Engineer: A tyrosine sits on a helix of our target, a PaaI family thioesterase from Marinobacterium, across the site from an exposed strand edge.

The target sequence: MQQLLDLVKQAHVSGDYQPLVDLIPYARVLGVQCECYGEEVIFRLPARPDNIGNPTIPAIHGGVIASFMELTALFQLTLQLPQPGLAKIIDFSLDYMRAGLDRDTFAICHISRQGRRVGNCSVLAWQERKSKPIAQARAHFLLDTDKES

The starting minibinder: GRILTPREIAEIVERGVREGKTKAEIVAEVRRQAELPSDFLTLVLATIADMEAIRRGEPYGEGLRVHVQLIPFEELPPDVQEELRRLQ

A model of the two together, with the target as the first chain:
């Protein structure tokens, strides 16, 4: 908890969020990167052969796209909530809109606050332009602030 | 521990789907071959959904909707369950 909080504070000061991404071994397997543009953090999934599911198109695994978008939400929750690691994703609903081609994929997460115990976030993924996404998702996350066990 | 690539996971999933295994059986097989953190569950479940859609002749990656439940609904406190129902 305190170590993660210190890393988040350091990332906010430096604008370099990659050390946080590198803490997650599977994020390293996928090759997930993050870049800061002003106050906005954009996550990037680089084109990699191991992430290709259909080599004929070629197209990225649908499961890789889903996992990338889940990681995007987890990192955004870590960066934005008052205590990193306080929230857990309950569920994740994903709409695939078009095949992810063999090129870089980008994602952003928008967090909204709905209730005392449950929050919402949305994730948008695109390759060419944000206005033409390849997938979109919504997730509910648990705010672990309840006095019950 | 050993972390499988997406290609390696897809091979396990495809075999399981072809053999008529359940989602739970496929997840268990992936866990036997790798120490699977929770984020692998999304990859596995979404891959199963994709392959089932392809088998039904649906377009790859277009129009597919996937739901992944990371914390079972019944394990959530009752007030959380009620709040989730209202958000839908």
């Amino acid at each position: 908890m305190q170590q993660l909080l210190d890393l988040v504070k350091q990332a906010h000061v430096s604008g370099d969020y990659q050390p946080l991404v590198d803490l997650i071994p599977y994020a390293r397997v996928l090759g997930v990167q993050c870049e800061c543009y002003g106050e906005e953090v954009i996550f990037r999934l680089p084109a990699r052969p191991d992430n290709i599911g259909n080599p004929t198109i070629p197209a990225i695994h649908g499961g890789v796209i889903a996992s990338f978008m889940e990681l995007t939400a987890l990192f955004q929750l870590t960066l934005q909530l008052p205590q990193p690691g306080l929230a857990k994703i309950i569920d994740f609903s994903l709409d695939y809109m078009r095949a992810g081609l063999d090129r870089d994929t980008f994602a952003i997460c928008h967090i909204s606050r709905q209730g005392r115990r449950v929050g919402n976030c949305s994730v948008l993924a695109w390759q060419e332009r944000k206005s033409k996404p390849i997938a979109q998702a919504r997730a509910h996350f648990l705010l672990d602030t309840d006095k019950e066990s | 521990g050993r972390i499988l690539t997406p290609r390696e996971i897809a091979e396990i999933v495809e075999r399981g789907v072809r053999e008529g295994k359940t989602k739970a059986e496929i997840v268990a097989e992936v866990r036997r071959q790798a120490e699977l953190p929770s984020d692998f569950l999304t990859l596995v479940l979404a891959t199963i959904a994709d392959m089932e859609a392809i088998r039904r002749g649906e377009p790859y990656g277009e129009g597919l909707r996937v739901h992944v439940q990371l914390i079972p609904f019944e394990e959530l406190p009752p007030d959380v369950q009620e709040e989730l129902r209202r958000l839908q």

Analyst: Binder residues 63 to 71 pair with that edge, backbone to backbone, while the third helix lies against the tyrosine, target Y26. However plausible they look, all structures and binding effects here are computed, not measured.

Engineer: Each candidate makes swaps in the template, our best binder so far. Take L43H with D50E, on the third helix. L43 packs against target Y26 and G63, and binder D50 grazes target G62. How does it stack up?

Analyst: Ahead on predicted binding, so it becomes the template. H43 keeps that packing, adds target V64 and hydrogen-bonds to Y26, while the longer E50 reaches the G62 backbone. Either new bond could help.

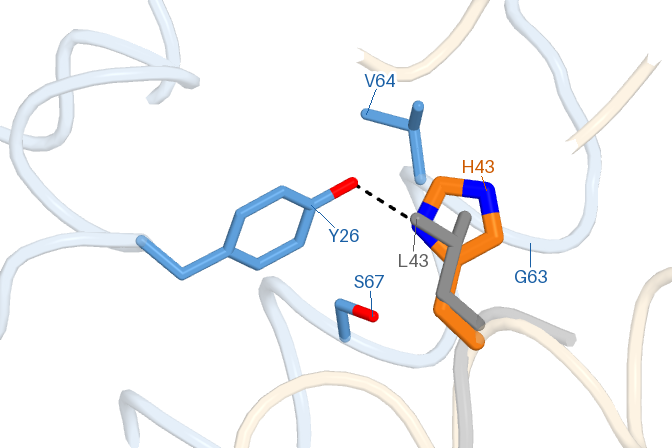
L43H beside target Y26, G63 and V64, with the old side chain gray, the new one orange and target residues blue. Throughout, dashed lines are the polar contacts of just the one model drawn; the text goes by what most predictions agree on, which may be fewer bonds.

Engineer: Does S38R with F40M improve or worsen binding? Loop residue S38 has no steady contact, and F40 rests on target Y26.

Analyst: It worsens predicted binding. M40 still meets Y26, but R38 only brushes target E70, K88 and I89. The binder's loop around Y60 also loses contacts, which may be the cost.

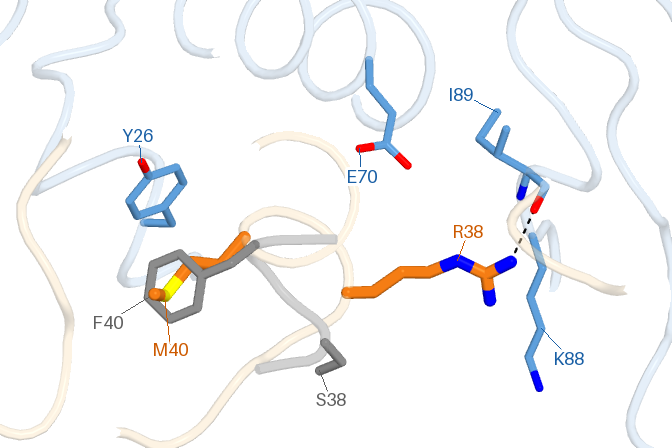
S38R and F40M near target Y26, E70, K88 and I89.

Engineer: How does P6V with L64M compare? P6, in the first helix, touches target L30 and V64. Binder L64 pairs with and packs against target Y96.

Analyst: It falls short in predicted affinity. M64 keeps the same contacts, while V6 trades L30 for target D50 and H61. Proline may suit the start of this helix better, though either swap could be responsible.

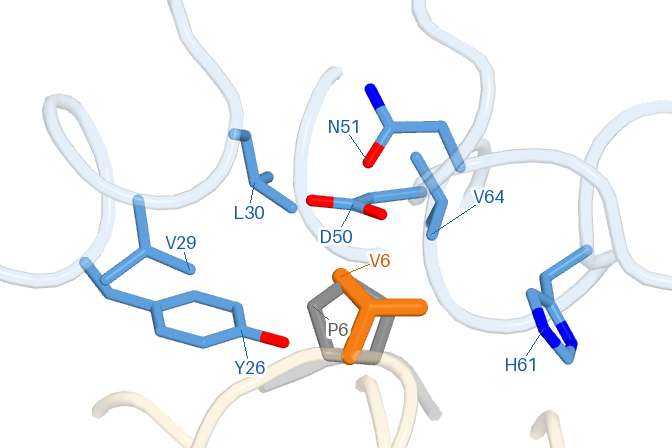
P6V among target L30, D50, H61 and V64.

Engineer: Tighter or looser after I3L with P6N? Loop residue I3 lies on target P25 and V29, and P6 on L30 and V64.

Analyst: Looser, as modelled. L3 keeps both partners. N6 hydrogen-bonds to target Y26, N51 and D50 but leaves L30. Polar groups must shed water to form such bonds, which may cancel their value.

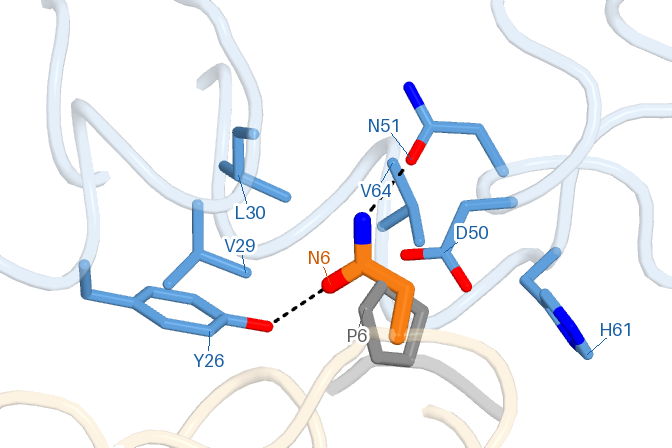
P6N near target Y26, L30, D50 and N51.

Engineer: Should R65Q with D79E bind worse? Strand residue R65 forms a salt bridge with target D95, and D79, on the fourth helix, bridges to target R116 and R117.

Analyst: No, the prediction is about the same, and the template stays. Q65 hydrogen-bonds to D95, and E79 bridges only to R117. Binder R7 gains a bridge to target D50, perhaps offsetting the losses.

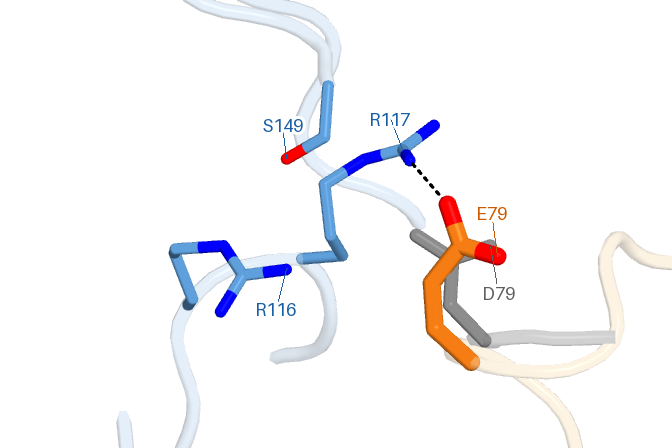
D79E beside target R116 and R117.

Engineer: Assess whether V68H with Q88S damages binding. V68 pairs with the backbone of target F92, and the terminal Q88 has no stable partner.

Analyst: It does; predicted binding suffers. H68 keeps the pairing and S88 stays free, so local contacts explain little. Valine's preference for strands may matter, as may a lost bridge from D79 to target R116.

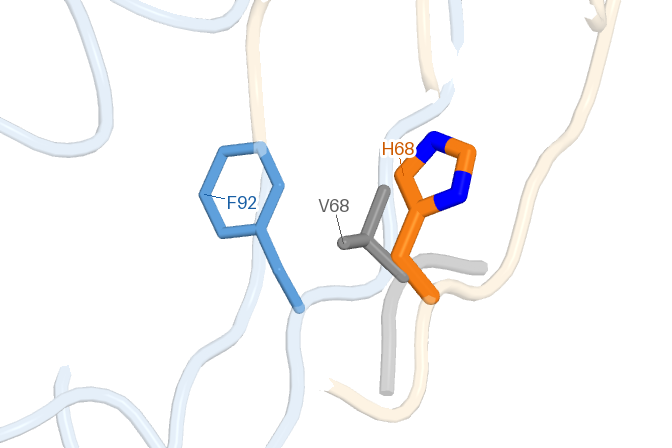
V68H beside target F92.

Engineer: Where does T47S with E50S stand? On the third helix, T47 skims target G63, and E50 bonds to the target's G62 backbone.

Analyst: Behind the template, by prediction. Both serines make only glancing contact, and binder Y60 leaves target N54 and I57. Serine is probably too short to replace the glutamate's bond, and it favors helices less.

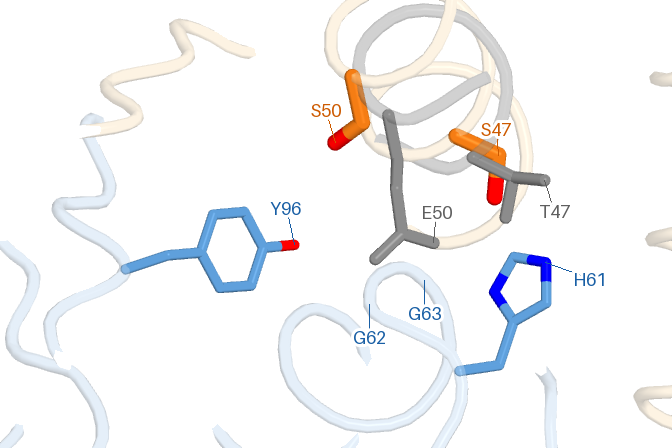
T47S and E50S near target H61, G62, G63 and Y96.

Engineer: Does D39G with F40M help or hurt? D39, just before the third helix, brushes target P25 and Y26, and F40 packs against Y26.

Analyst: It improves predicted binding and becomes the template. The G39 backbone bonds to target S67, and M40 stays on Y26. That bond and F40M both appeared in the losing S38R candidate, so neither guarantees a gain. Removing the aspartate may let the loop settle more comfortably.

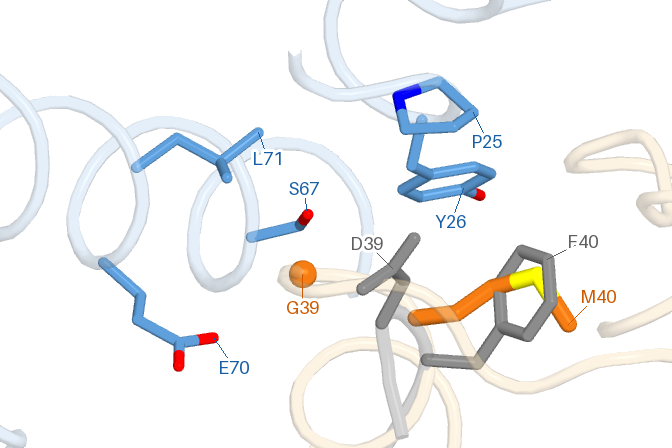
D39G and F40M near target P25, Y26 and S67.

Engineer: How does H43F with Q88I compare in affinity? H43 bonds to target Y26 and packs against it, G63 and V64. Q88 grazes target H140.

Analyst: It is computed to fall short. I88 remains peripheral. F43 packs against target H61, G63 and V64, but its ring cannot make histidine's hydrogen bond to Y26, the likeliest cause.

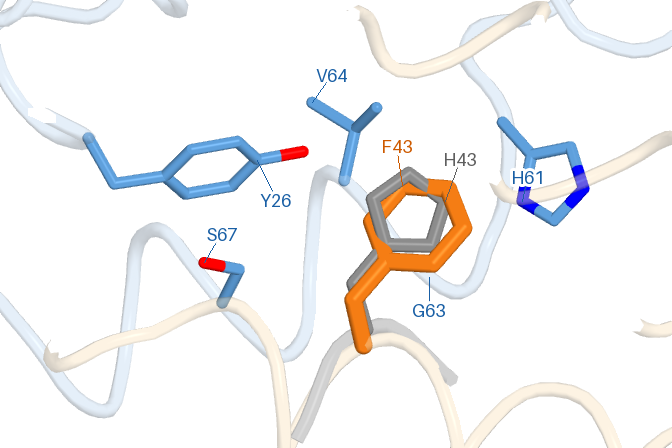
H43F among target Y26, H61, G63 and V64.

Engineer: Tighter or looser with M40H and I71T? M40 rests on target Y26. Loop residue I71 has both a backbone bond and packing with target I90.

Analyst: Much looser in the prediction. H40 still touches Y26, and T71 keeps the backbone bond but loses the packing. Both swaps put polar groups against hydrophobic surfaces, so they may share the blame.

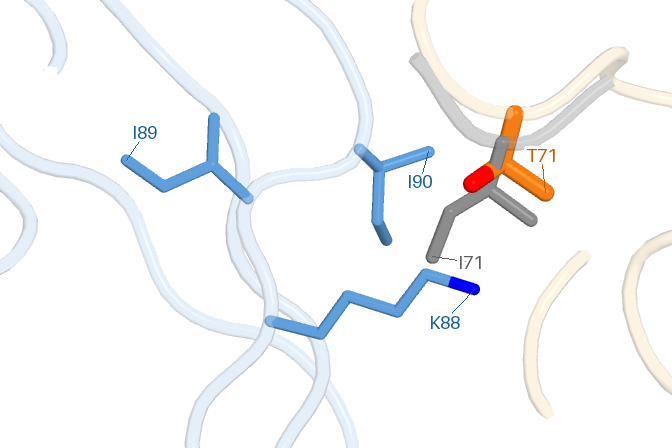
I71T beside target K88, I89 and I90.

Engineer: Would H43L with Q69P bind worse? H43 has its bond to target Y26, and strand residue Q69 lightly touches target I90 and D91.

Analyst: Yes, it is expected to. P69 is just as marginal. L43 packs against target Y26, G63, V64 and S67, yet lacks the hydrogen bond. As with phenylalanine, packing alone seems a poor substitute.

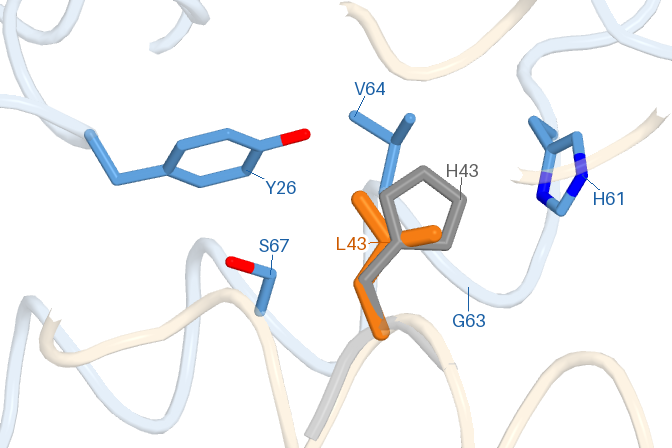
H43L among target Y26, G63, V64 and S67.

Engineer: Is binding damaged by G61L with Q69P? Loop residue G61 hardly reaches target Y96, and Q69 skims target I90 and D91.

Analyst: No, predicted binding improves, and this becomes the template. L61 packs against target G62, Y96 and A99, and neighboring binder Y60 gains target I57 and A99. P69 adds no contact, so leucine filling empty space is the likelier reason, although proline could stiffen the backbone.

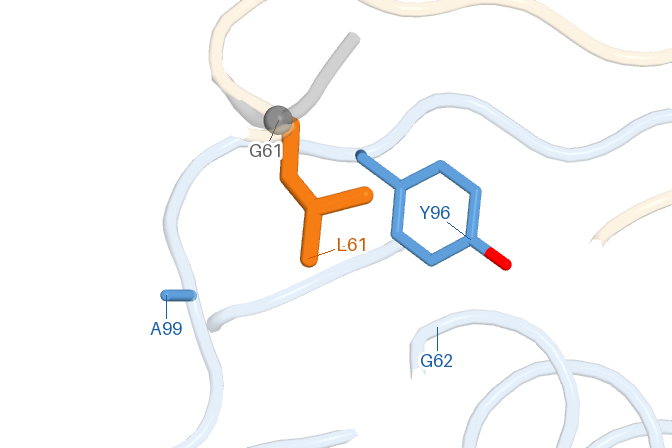
G61L against target G62, Y96 and A99.

Engineer: How does Y60R with L61F stack up? Y60 lies on target I57 and A99, and L61 on target G62, Y96 and A99.

Analyst: Behind in modelled binding. R60 only brushes target N54, F61 shifts to target R98 and A99, and E50 loses its bond to G62. Charge and extra bulk seem to unseat this loop.

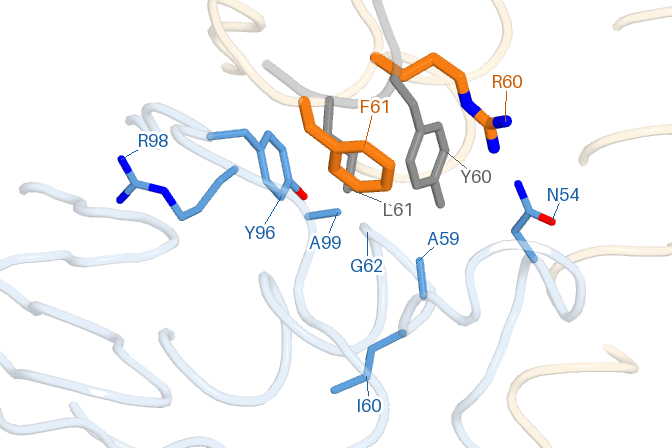
Y60R and L61F near target N54, Y96, R98 and A99.

Engineer: Better or worse with T42A and L70F? On the third helix, T42 touches target A66, E70 and F92 and hydrogen-bonds to E70. Binder L70, in a loop, meets target E70 and I89 and pairs with I90.

Analyst: Neither; the prediction looks neutral, so the template stays. A42 loses the bond and F92, while F70 adds packing on target I90 and D91. The larger ring may compensate, or both swaps may matter little.

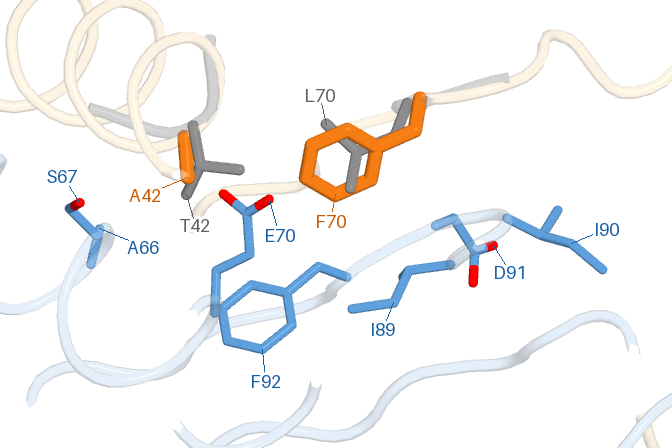
T42A and L70F near target E70, I90, D91 and F92.

Engineer: How does H43F with L76Q compare? H43 bonds to target Y26, and loop residue L76 packs against target I90.

Analyst: Its predicted affinity falls far short. F43 touches Y26 without bonding, and Q76 scarcely reaches I90. The earlier H43F candidate lost less, suggesting an added cost from the polar glutamine, though the template has changed since.

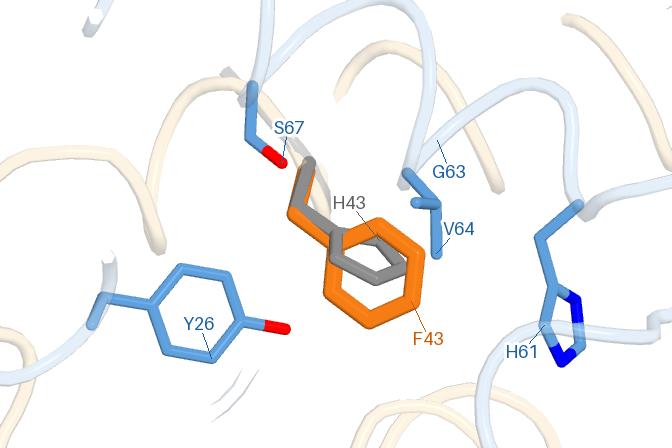
H43F beside target Y26, H61, G63 and V64.

Engineer: Tighter or looser after L4Y with L84V? Loop residue L4 grazes target Y26 and V29. L84, on the fourth helix, packs against target I90, V118 and H140.

Analyst: Far looser, as computed. Y4 stays marginal. V84 gains a backbone bond to H140 but no longer reaches I90, probably leaving a gap. The binder's Y60 and L61 also lose packing, so the cause may be broader.

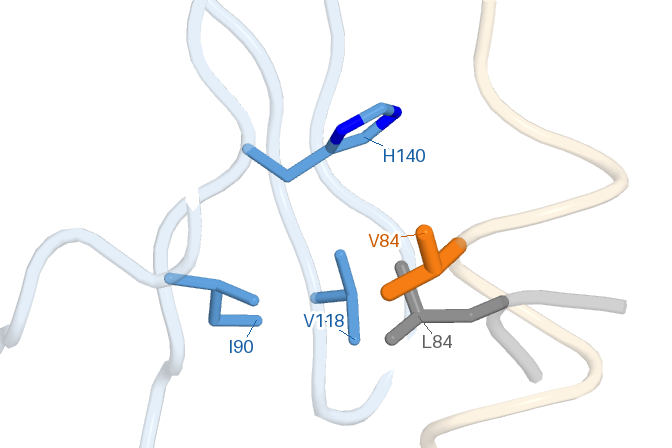
L84V against target I90, V118 and H140.

Engineer: Which design comes out best overall?

Analyst: The one carrying D39G, F40M, L43H, D50E, G61L and Q69P. It is predicted to bind far better than the start, with a confidently modelled interface.

Its sequence: GRILTPREIAEIVERGVREGKTKAEIVAEVRRQAELPSGMLTHVLATIAEMEAIRRGEPYLEGLRVHVPLIPFEELPPDVQEELRRLQ

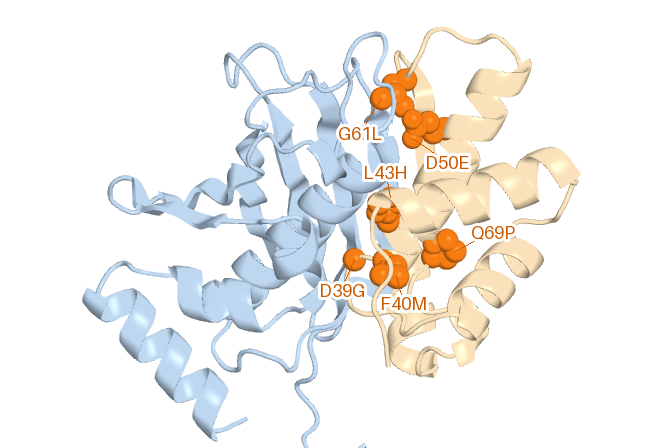
The final complex, target pale blue and binder pale orange, with side chains changed from the start as orange spheres.

Engineer: So what does this target want from a binder?

Analyst: The predictions favor backbone pairing along target I90, F92, L94 and Y96, with hydrophobic cover for I90 from binder I71, L76 and L84. Every candidate that lost one of those I90 contacts fell sharply, though each carried a second swap.

At target Y26, they favor a histidine at binder 43 that both packs and hydrogen-bonds, with P6 and M40 nearby and glycine at 39. Binder 50 suits a glutamate long enough to reach the target's G62 backbone, and Y60 and L61 cover the patch around target I57, Y96 and A99. There appears to be more freedom at binder 42, 65, 70 and 79.

They argue against purely hydrophobic replacements for H43, short side chains at 50, charge and bulk together at 60 and 61, and smaller or polar residues around target I90.